Our target is the GerMN domain-containing protein from Paenibacillus.

Here is the target sequence: MWKDEIILNKLEVSHGNIILDLHVPPTALLGSGGEQFAIEALKHTFFQFGEVSSIELLVDGEHKESLMGHIDLERPMIRNEDREH

And here is our starting nanobody, numbered sequentially along its chain: QVQLVESGGGSAQPGGSLRLSCAVSGSISNIIIVGWFRQAPGKQRELVARILVRVGLKNYADSVKGRFTISRDNGWNTVYLQSNSLKPEDSAVYYCNVRELDGVTLLLADYWGQGTQVTVSS

Predicted starting complex, target first:
């Protein structure tokens, strides 16, 4: 069975909001630990840019509750220091 | 696989300019960030500038802000560092760095060039 990869469909910015759209094939498997690491890595990556205040992650153009069913996706993702107490 | 070729290094006098280039080839569909780092003898490698290539957002080290400009061509296959008002303190090996989204893990993979020497006379 061929293993398909996750592909970057779109990356845009509007008023400090990153829109990141991914194609997630049904064969992609990260597990809950892998999903958590990926989400934190994406946040770290984009929040290095001061203009970025939030990230919206889409799966094939749609808002999903999770990337692969393990970790709930924030909508939108925000900087950890901007999260309320 | 991503391949990187730096060019444009060389010697300059104080106040001079050099334009560094990083040509990126291979599988480029998942490239997110291209950056320039530098390392002087006896020092740790440090960030100079980075660009979020798909959207053009830029980030600079304080030490080069206002003097250096990072930019990309329309296809973002080549990223430039225009280094103006050069100082002896800018002397270092400059490295291009590419970060791509790994299609299996969704983590970012780093690729580094071989480096290009910039020497500013004192």
């Amino acid at each position: 069975m061929w293993k398909d990869e996750i592909i970057l469909n779109k990356l845009e910015v509007s008023h400090g909001n990153i829109i990141l759209d991914l194609h997630v094939p049904p064969t992609a498997l990260l597990g809950s630990g892998g999903e958590q690491f990926a989400i934190e890595a994406l946040k770290h990556t984009f929040f290095q840019f001061g203009e970025v205040s939030s990230i919206e992650l889409l799966v094939d153009g749609e808002h999903k509750e999770s990337l692969m069913g393990h970790i709930d996706l924030e909508r939108p993702m925000i900087r950890n220091e901007d999260r309320e107490h | 696989q991503v391949q990187l070729v730096e060019s444009g290094g060389g010697s300059a006098q104080p106040g001079g300019s050099l334009r560094l280039s990083c040509a990126v080839s291979g599988s480029i569909s998942n490239i997110i960030i291209v950056g320039w780092f530098r390392q002087a003898p006896g020092k740790q490698r440090e960030l100079v500038a980075r660009i979020l290539v798909r959207v053009g957002l830029k980030n600079y080290a304080d030490s080069v802000k206002g003097r250096f400009t990072i930019s990309r061509d329309n296809g973002w296959n080549t990223v430039y560092l225009q280094s103006n008002s050069l100082k002896p303190e800018d002397s270092a090996v400059y490295y291009c760095n590419v970060r791509e989204l790994d299609g299996v893990t969704l983590l970012l993979a780093d690729y580094w060039g071989q480096g290009t020497q910039v020497t500013v006379s004192s």

All the structures are models, and the effect of every mutation is computed from how convincing the modelled interface looks, with nothing measured.

We begin with two mutations in the nanobody's CDR2, valine 55 to tryptophan and lysine 58 to methionine. Val55 rests on the target's Leu11, Glu12 and Val13, while Lys58 only grazes its Phe49 and Glu51. Predicted affinity decreases sharply, and the starting design remains our template. The mutant has no reliable binding pose. Tryptophan may be too bulky against that strand, though we cannot separate the two mutations.

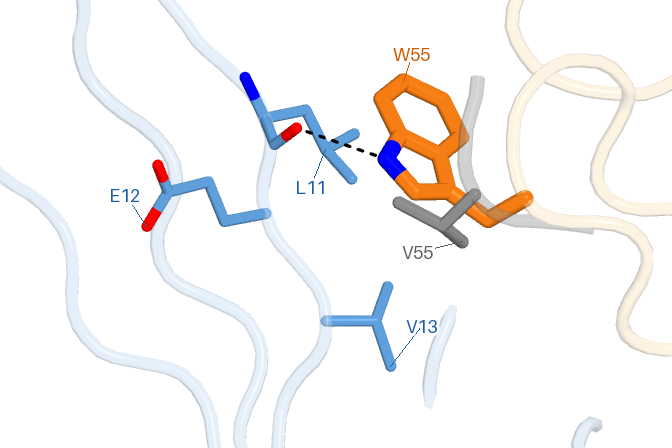
Valine 55 to tryptophan beside target Leu11, Glu12 and Val13, with the old side chain gray, the new one orange and the target's residues blue. Throughout, dashed lines are the polar contacts of just the one model drawn; only those that persist from model to model count as bonds in the text.

Next comes arginine 54 to tryptophan, also in CDR2, where the arginine lies across target Leu8 and Leu11. This is predicted to be deleterious, so we drop it. The tryptophan keeps both leucines and adds the target's Asn9 and Lys10, while the nanobody's Leu52 reaches target Leu11. Touching more residues is evidently no guarantee of a better fit, and the contacts do not explain the loss.

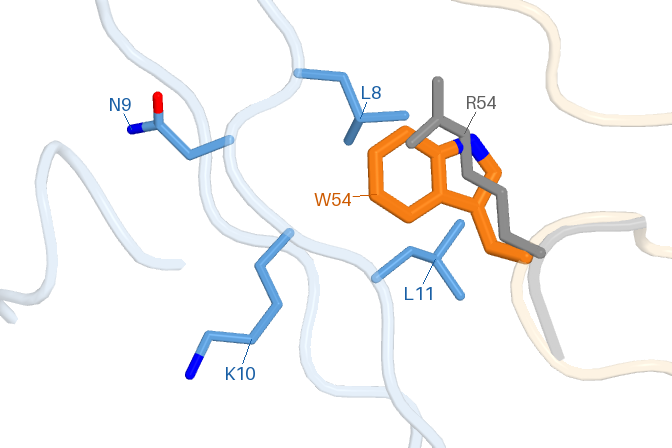
Arginine 54 to tryptophan, with target Leu8, Asn9, Lys10 and Leu11.

Now we pair isoleucine 31 to valine in CDR1 with glycine 103 to proline in CDR3. Ile31 has no stable contact, and Gly103 makes a backbone-to-backbone hydrogen bond with target Ile6. Predicted affinity increases, and this mutant becomes the template. Val31 brushes target Leu8, and Pro103 keeps the hydrogen bond while resting against target Glu5. The nanobody's Leu101 now meets target Ile6 and Leu22, its Leu106 leaves Leu22, and its Arg50 settles against target Gln48. Replacing flexible glycine may steady the loop, but either mutation could be responsible.

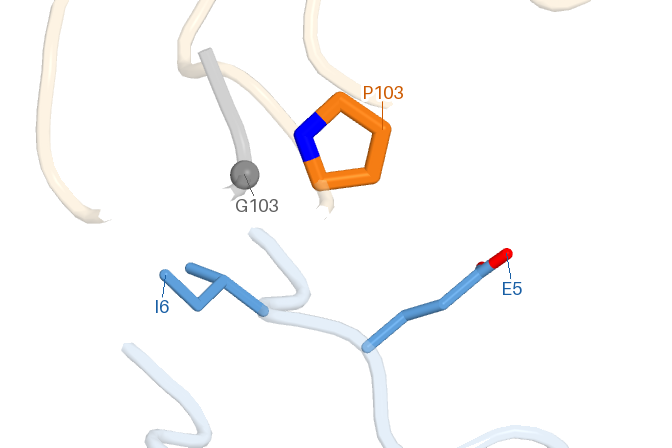
Glycine 103 to proline, with target Glu5 and Ile6.

Consider arginine 50 to glutamine. This CDR2 arginine hydrogen-bonds to target Gln48 and leans on both that residue and Phe49. Predicted affinity decreases, and the template stands. Glutamine retains only Phe49, and the nanobody's Ile33, Leu57 and Leu108 lose contact with target Thr45, Phe49 and Ala41, respectively. Letting go of Gln48 may loosen the fit along the target's helix.

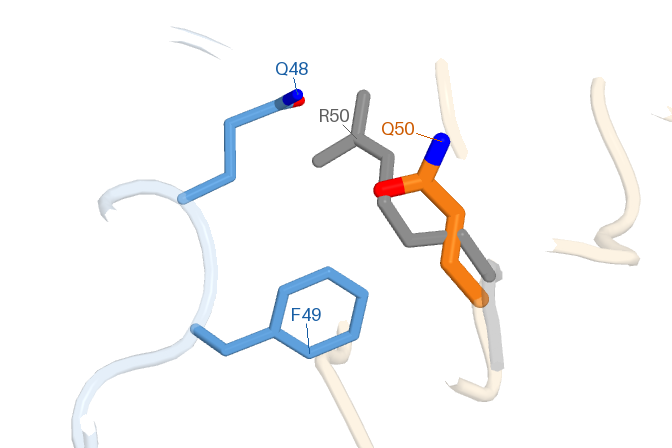
Arginine 50 to glutamine, with target Gln48 and Phe49.

The next mutant combines asparagine 59 to serine with leucine 101 to methionine. Asn59, in CDR2, sits against target Phe49, and Leu101, in CDR3, against target Ile6 and Leu22. The pair is predicted to be strongly deleterious and is discarded. Ser59 still touches Phe49, Met101 trades Ile6 for target Leu8, and the nanobody's Leu108 loses target Ala41. The longer methionine might shift CDR3, but the serine could also be to blame.

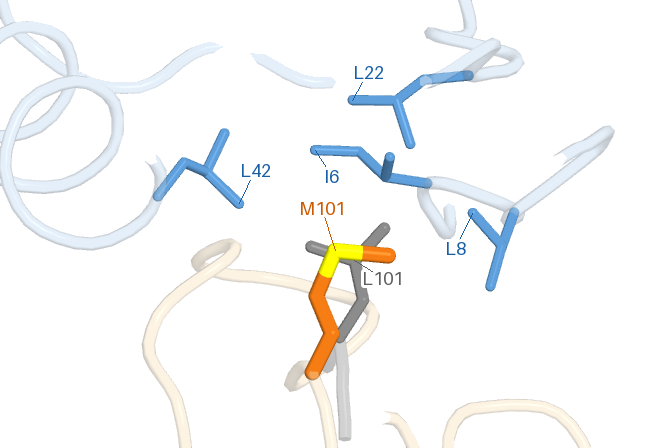
Leucine 101 to methionine, with target Ile6, Leu8, Leu22 and Leu42.

Threonine 105 to serine removes a methyl group from a CDR3 residue that only skims target Ile6. The mutation is predicted to be neutral and is not kept. Serine makes the same faint contact, so the methyl probably contributes little.

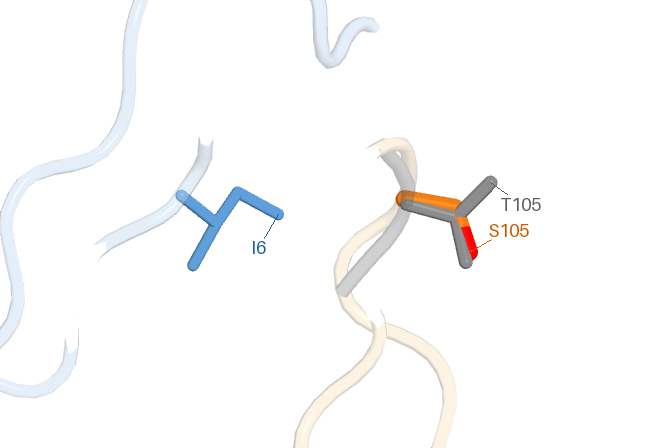
Threonine 105 to serine, with target Ile6.

Back in CDR2, we take leucine 57 to phenylalanine. The leucine contacts Phe49 and Glu51 in a target loop. Predicted affinity holds steady, and so does the template. The ring additionally reaches target Val13 and Val52, and the nanobody's Asn59 gains a hydrogen bond to the backbone of target Gln48. There appears to be room here, with little reward for filling it.

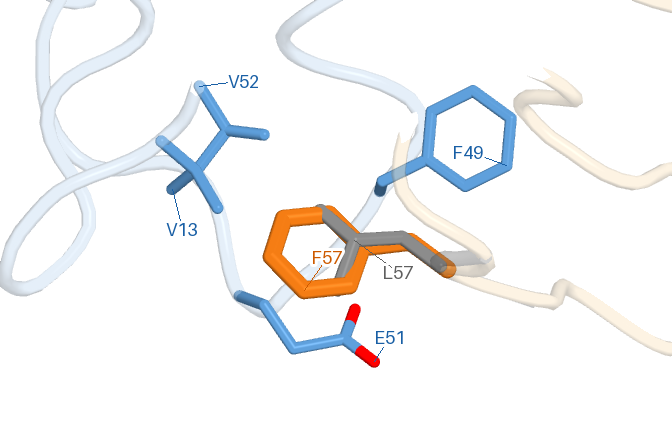
Leucine 57 to phenylalanine, with target Val13, Phe49, Glu51 and Val52.

In CDR3, we try arginine 99 to threonine together with leucine 101 to arginine. Arg99 lightly touches target Thr45 and Gln48, and Leu101 lies on target Ile6 and Leu22. Predicted affinity decreases steeply, so neither is retained. No dependable pose emerges. Placing a charge among hydrophobic side chains is a likely cause, although the loss of Arg99 may contribute.

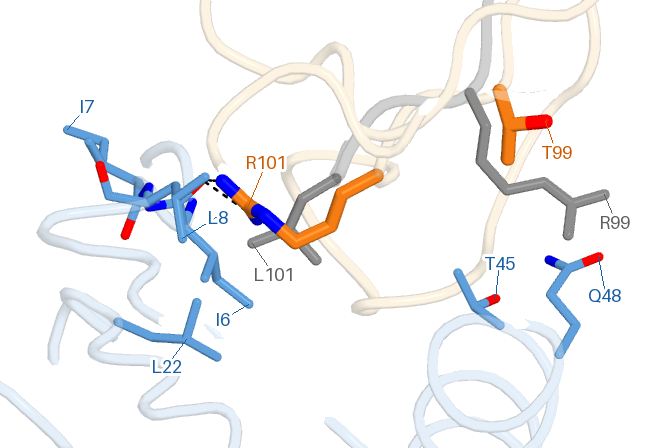
Leucine 101 to arginine and arginine 99 to threonine, with target Ile6, Leu22, Thr45 and Gln48.

What about leucine 52 to phenylalanine? This CDR2 leucine nestles against two target aromatics, Phe46 and Phe49. The mutation is predicted to be highly deleterious, and we keep the leucine. The mutant finds no convincing way to dock. The site is probably a snug one, too tight for a rigid ring.

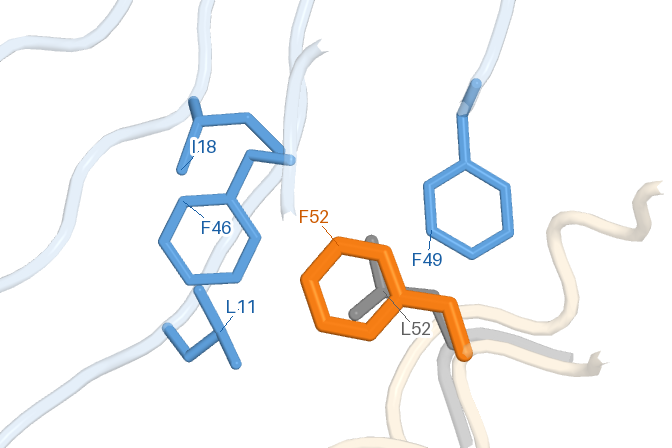
Leucine 52 to phenylalanine, with target Leu11, Ile18, Phe46 and Phe49.

We now combine leucine 57 to methionine with proline 103 to serine. Leu57 touches target Phe49 and Glu51, while Pro103 touches target Glu5 and bonds to the Ile6 backbone. Predicted affinity is essentially unchanged, and the template stays. Methionine extends to target Val13 and Val52, serine preserves the proline's contacts, and the nanobody's Leu108 picks up target Leu42. Both positions seem to tolerate their new residues.

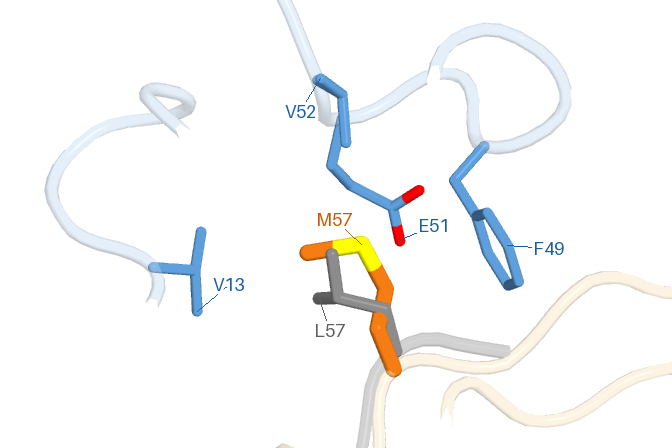
Leucine 57 to methionine, with target Val13, Phe49, Glu51 and Val52.

Here is proline 103 to serine alone, at that same contact with target Glu5 and Ile6. It is predicted to be neutral, so proline remains. Both the Glu5 contact and the backbone hydrogen bond survive, which suggests that the proline ring itself is dispensable.

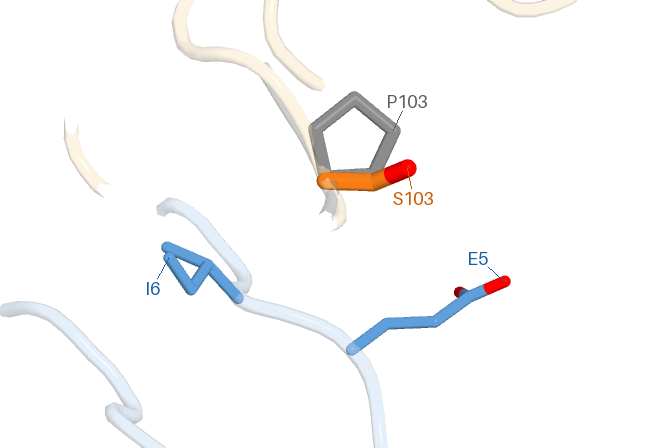
Proline 103 to serine, with target Glu5 and Ile6.

Proline 103 to leucine puts a larger side chain beside target Glu5 and Ile6. Predicted affinity decreases dramatically, and we set this mutant aside. Leucine keeps the backbone bond but leans on Ile6 instead of Glu5. The nanobody's Leu101 loses Ile6, and its Asn30 loses hydrogen bonds to the backbone of target Ile6 and Leu8. Since glycine, proline and serine all fit, the extra bulk probably displaces this stretch of the target.

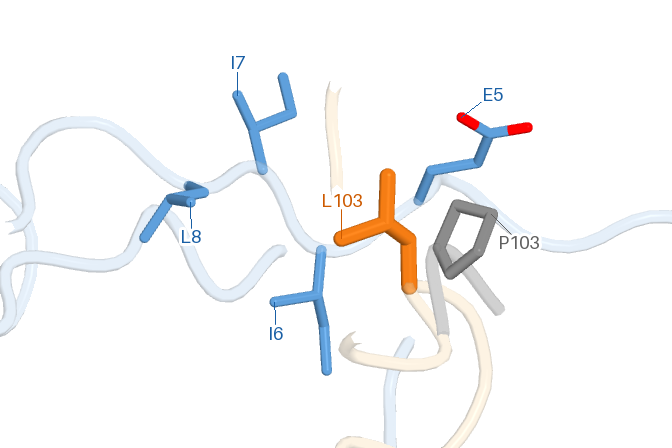
Proline 103 to leucine, with target Glu5, Ile6, Ile7 and Leu8.

Our next pair is asparagine 30 to serine and aspartate 102 to isoleucine. Asn30, in CDR1, makes those backbone bonds to target Ile6 and Leu8, whereas Asp102, in CDR3, hardly touches Ile6. Together they are predicted to be severely deleterious, and neither goes forward. Neither new residue holds a stable contact. The nanobody's Ile32 also loses target Phe46, and its Leu101 loses target Ile6 and Leu22. Serine may be too short to replace asparagine's hydrogen bonds, though its effect is not isolated.

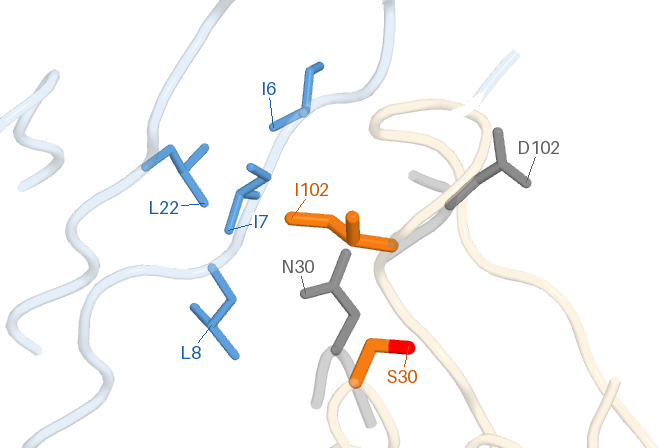
Asparagine 30 to serine and aspartate 102 to isoleucine, with target Ile6, Ile7, Leu8 and Leu22.

Then we have serine 29 to phenylalanine with arginine 50 to serine. Ser29, in CDR1, grazes target Leu8, and Arg50 engages target Gln48 and Phe49. Predicted affinity stays about level, leaving the template as it is. Phe29 remains peripheral. Ser50 gives up the arginine's packing but still hydrogen-bonds to Gln48, and the nanobody's Asn59 now does too. Those bonds may explain why serine is tolerated where glutamine is not, and the positive charge seems inessential, at least in this pairing.

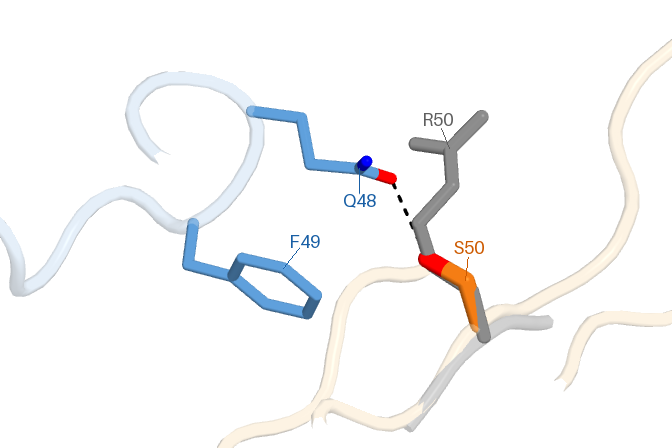
Arginine 50 to serine, with target Gln48 and Phe49.

Leucine 101 to isoleucine moves just a branch point in the side chain that contacts target Ile6 and Leu22. This is predicted to be beneficial, and we have a new template. Ile101 rests on Leu42 in the target's helix instead. The nanobody's Ile32 shifts from target Phe46 to Leu11, and its Arg50 stops leaning on target Gln48. With hydrophobicity about the same, the gain probably comes from shape.

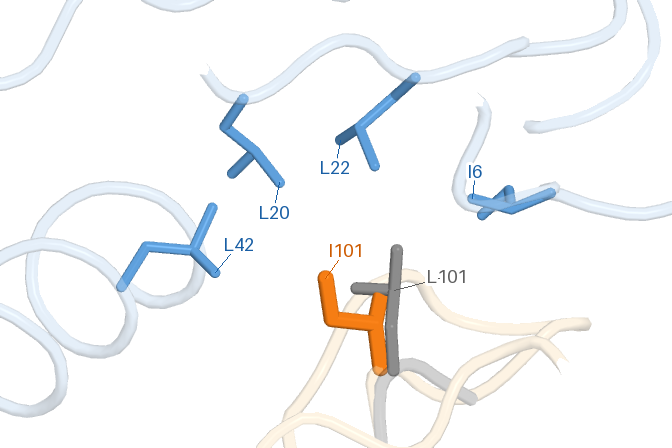
Leucine 101 to isoleucine, with target Ile6, Leu20, Leu22 and Leu42.

On this template we try leucine 57 to methionine with aspartate 102 to serine. Leu57 still touches target Phe49 and Glu51, and Asp102 skims target Ile6. The combination is predicted to be neutral and is not adopted. Methionine adds target Val13 and Val52, and Ser102 stays marginal. The nanobody's Arg50 and Ile101 gain target Gln48 and Leu20, respectively, while its Val55 loses target Leu11. The aspartate's charge appears to matter little.

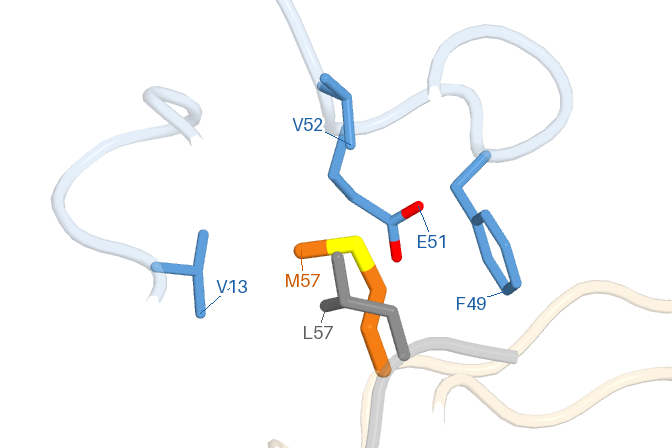
Leucine 57 to methionine, with target Val13, Phe49, Glu51 and Val52.

Now take leucine 57 to methionine by itself, again starting from target Phe49 and Glu51. We see no real change in predicted affinity and keep the leucine. Methionine reaches target Val13 and Val52, and the nanobody's Arg50 leans on target Gln48 again. As with phenylalanine, the wider reach seems to add little.

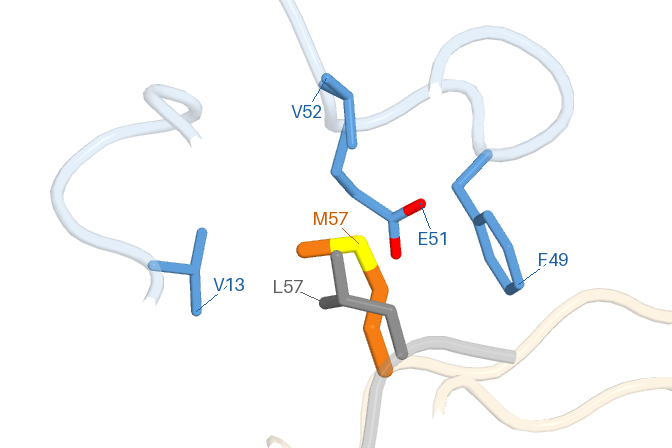
Leucine 57 to methionine, with target Val13, Phe49, Glu51 and Val52.

Another mutant joins isoleucine 28 to threonine with leucine 57 to methionine. Ile28, in CDR1, has no lasting contact, and Leu57 has its usual target partners, Phe49 and Glu51. This is predicted to be neutral, so the template is unchanged. Methionine again adds target Val13 and Val52, while Thr28 stays out of the interface, which probably explains why a polar residue is acceptable there.

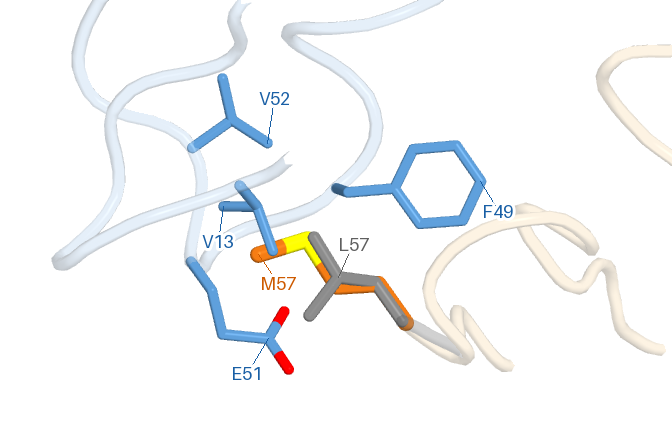
Leucine 57 to methionine, with target Val13, Phe49, Glu51 and Val52.

We turn to arginine 54 to tyrosine with valine 104 to isoleucine. Arg54 spans target Leu8 and Leu11, and Val104, in CDR3, brushes target Ile6. Predicted affinity hardly moves, and we retain the template. Tyrosine covers the same two leucines, and Ile104 just grazes target Glu5 and Ile6. In this pairing, then, position 54 accepts an aromatic, so tryptophan's trouble may lie in its broader ring system.

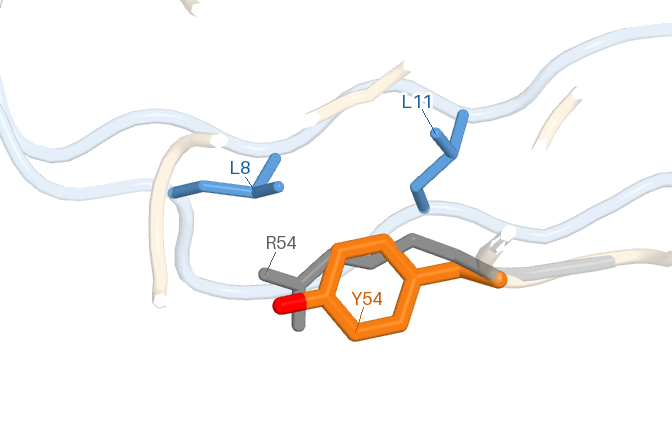
Arginine 54 to tyrosine, with target Leu8 and Leu11.

Our best design overall, predicted to bind better than the starting nanobody, carries isoleucine 31 to valine, leucine 101 to isoleucine and glycine 103 to proline: QVQLVESGGGSAQPGGSLRLSCAVSGSISNVIIVGWFRQAPGKQRELVARILVRVGLKNYADSVKGRFTISRDNGWNTVYLQSNSLKPEDSAVYYCNVREIDPVTLLLADYWGQGTQVTVSS

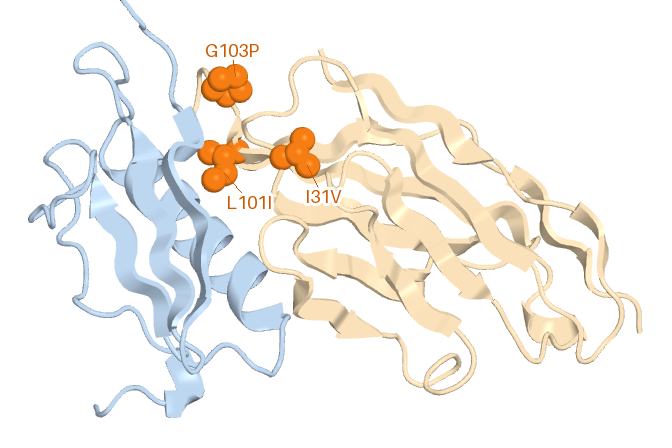
The final complex, with the target pale blue, the nanobody pale orange and the side chains that differ from the start as orange spheres.

So what does this target want? The predictions favor closely fitted aliphatic side chains on its hydrophobic face. In the nanobody, that means leucine at 52 against target Leu11, Phe46 and Phe49, isoleucine at 101 against target Leu42, and probably valine at 55 along the target's strand. The nanobody's Ile32, Ile33 and Leu106 to Leu108 complete this surface, reaching target residues such as Leu11, Phe37, Ala38 and Thr45, though we have not varied them.

The predictions also favor holding the target's backbone at Ile6 and Leu8, through the nanobody's Asn30 and the main chain of a compact residue at 103, either proline or serine. At position 50, arginine or, in one pairing, serine fares better than glutamine, although arginine's hydrogen bond to target Gln48 is not evident in the final model. Positions 57 and 105 accept the substitutions we have tried, as do 28, 29 and 104 in combination.

What the predictions discourage most is misplaced bulk: phenylalanine at 52, leucine at 103 and, less severely, tryptophan at 54. Tryptophan at 55, methionine or arginine at 101 and serine at 30 are also suspect, though each appears only alongside another mutation.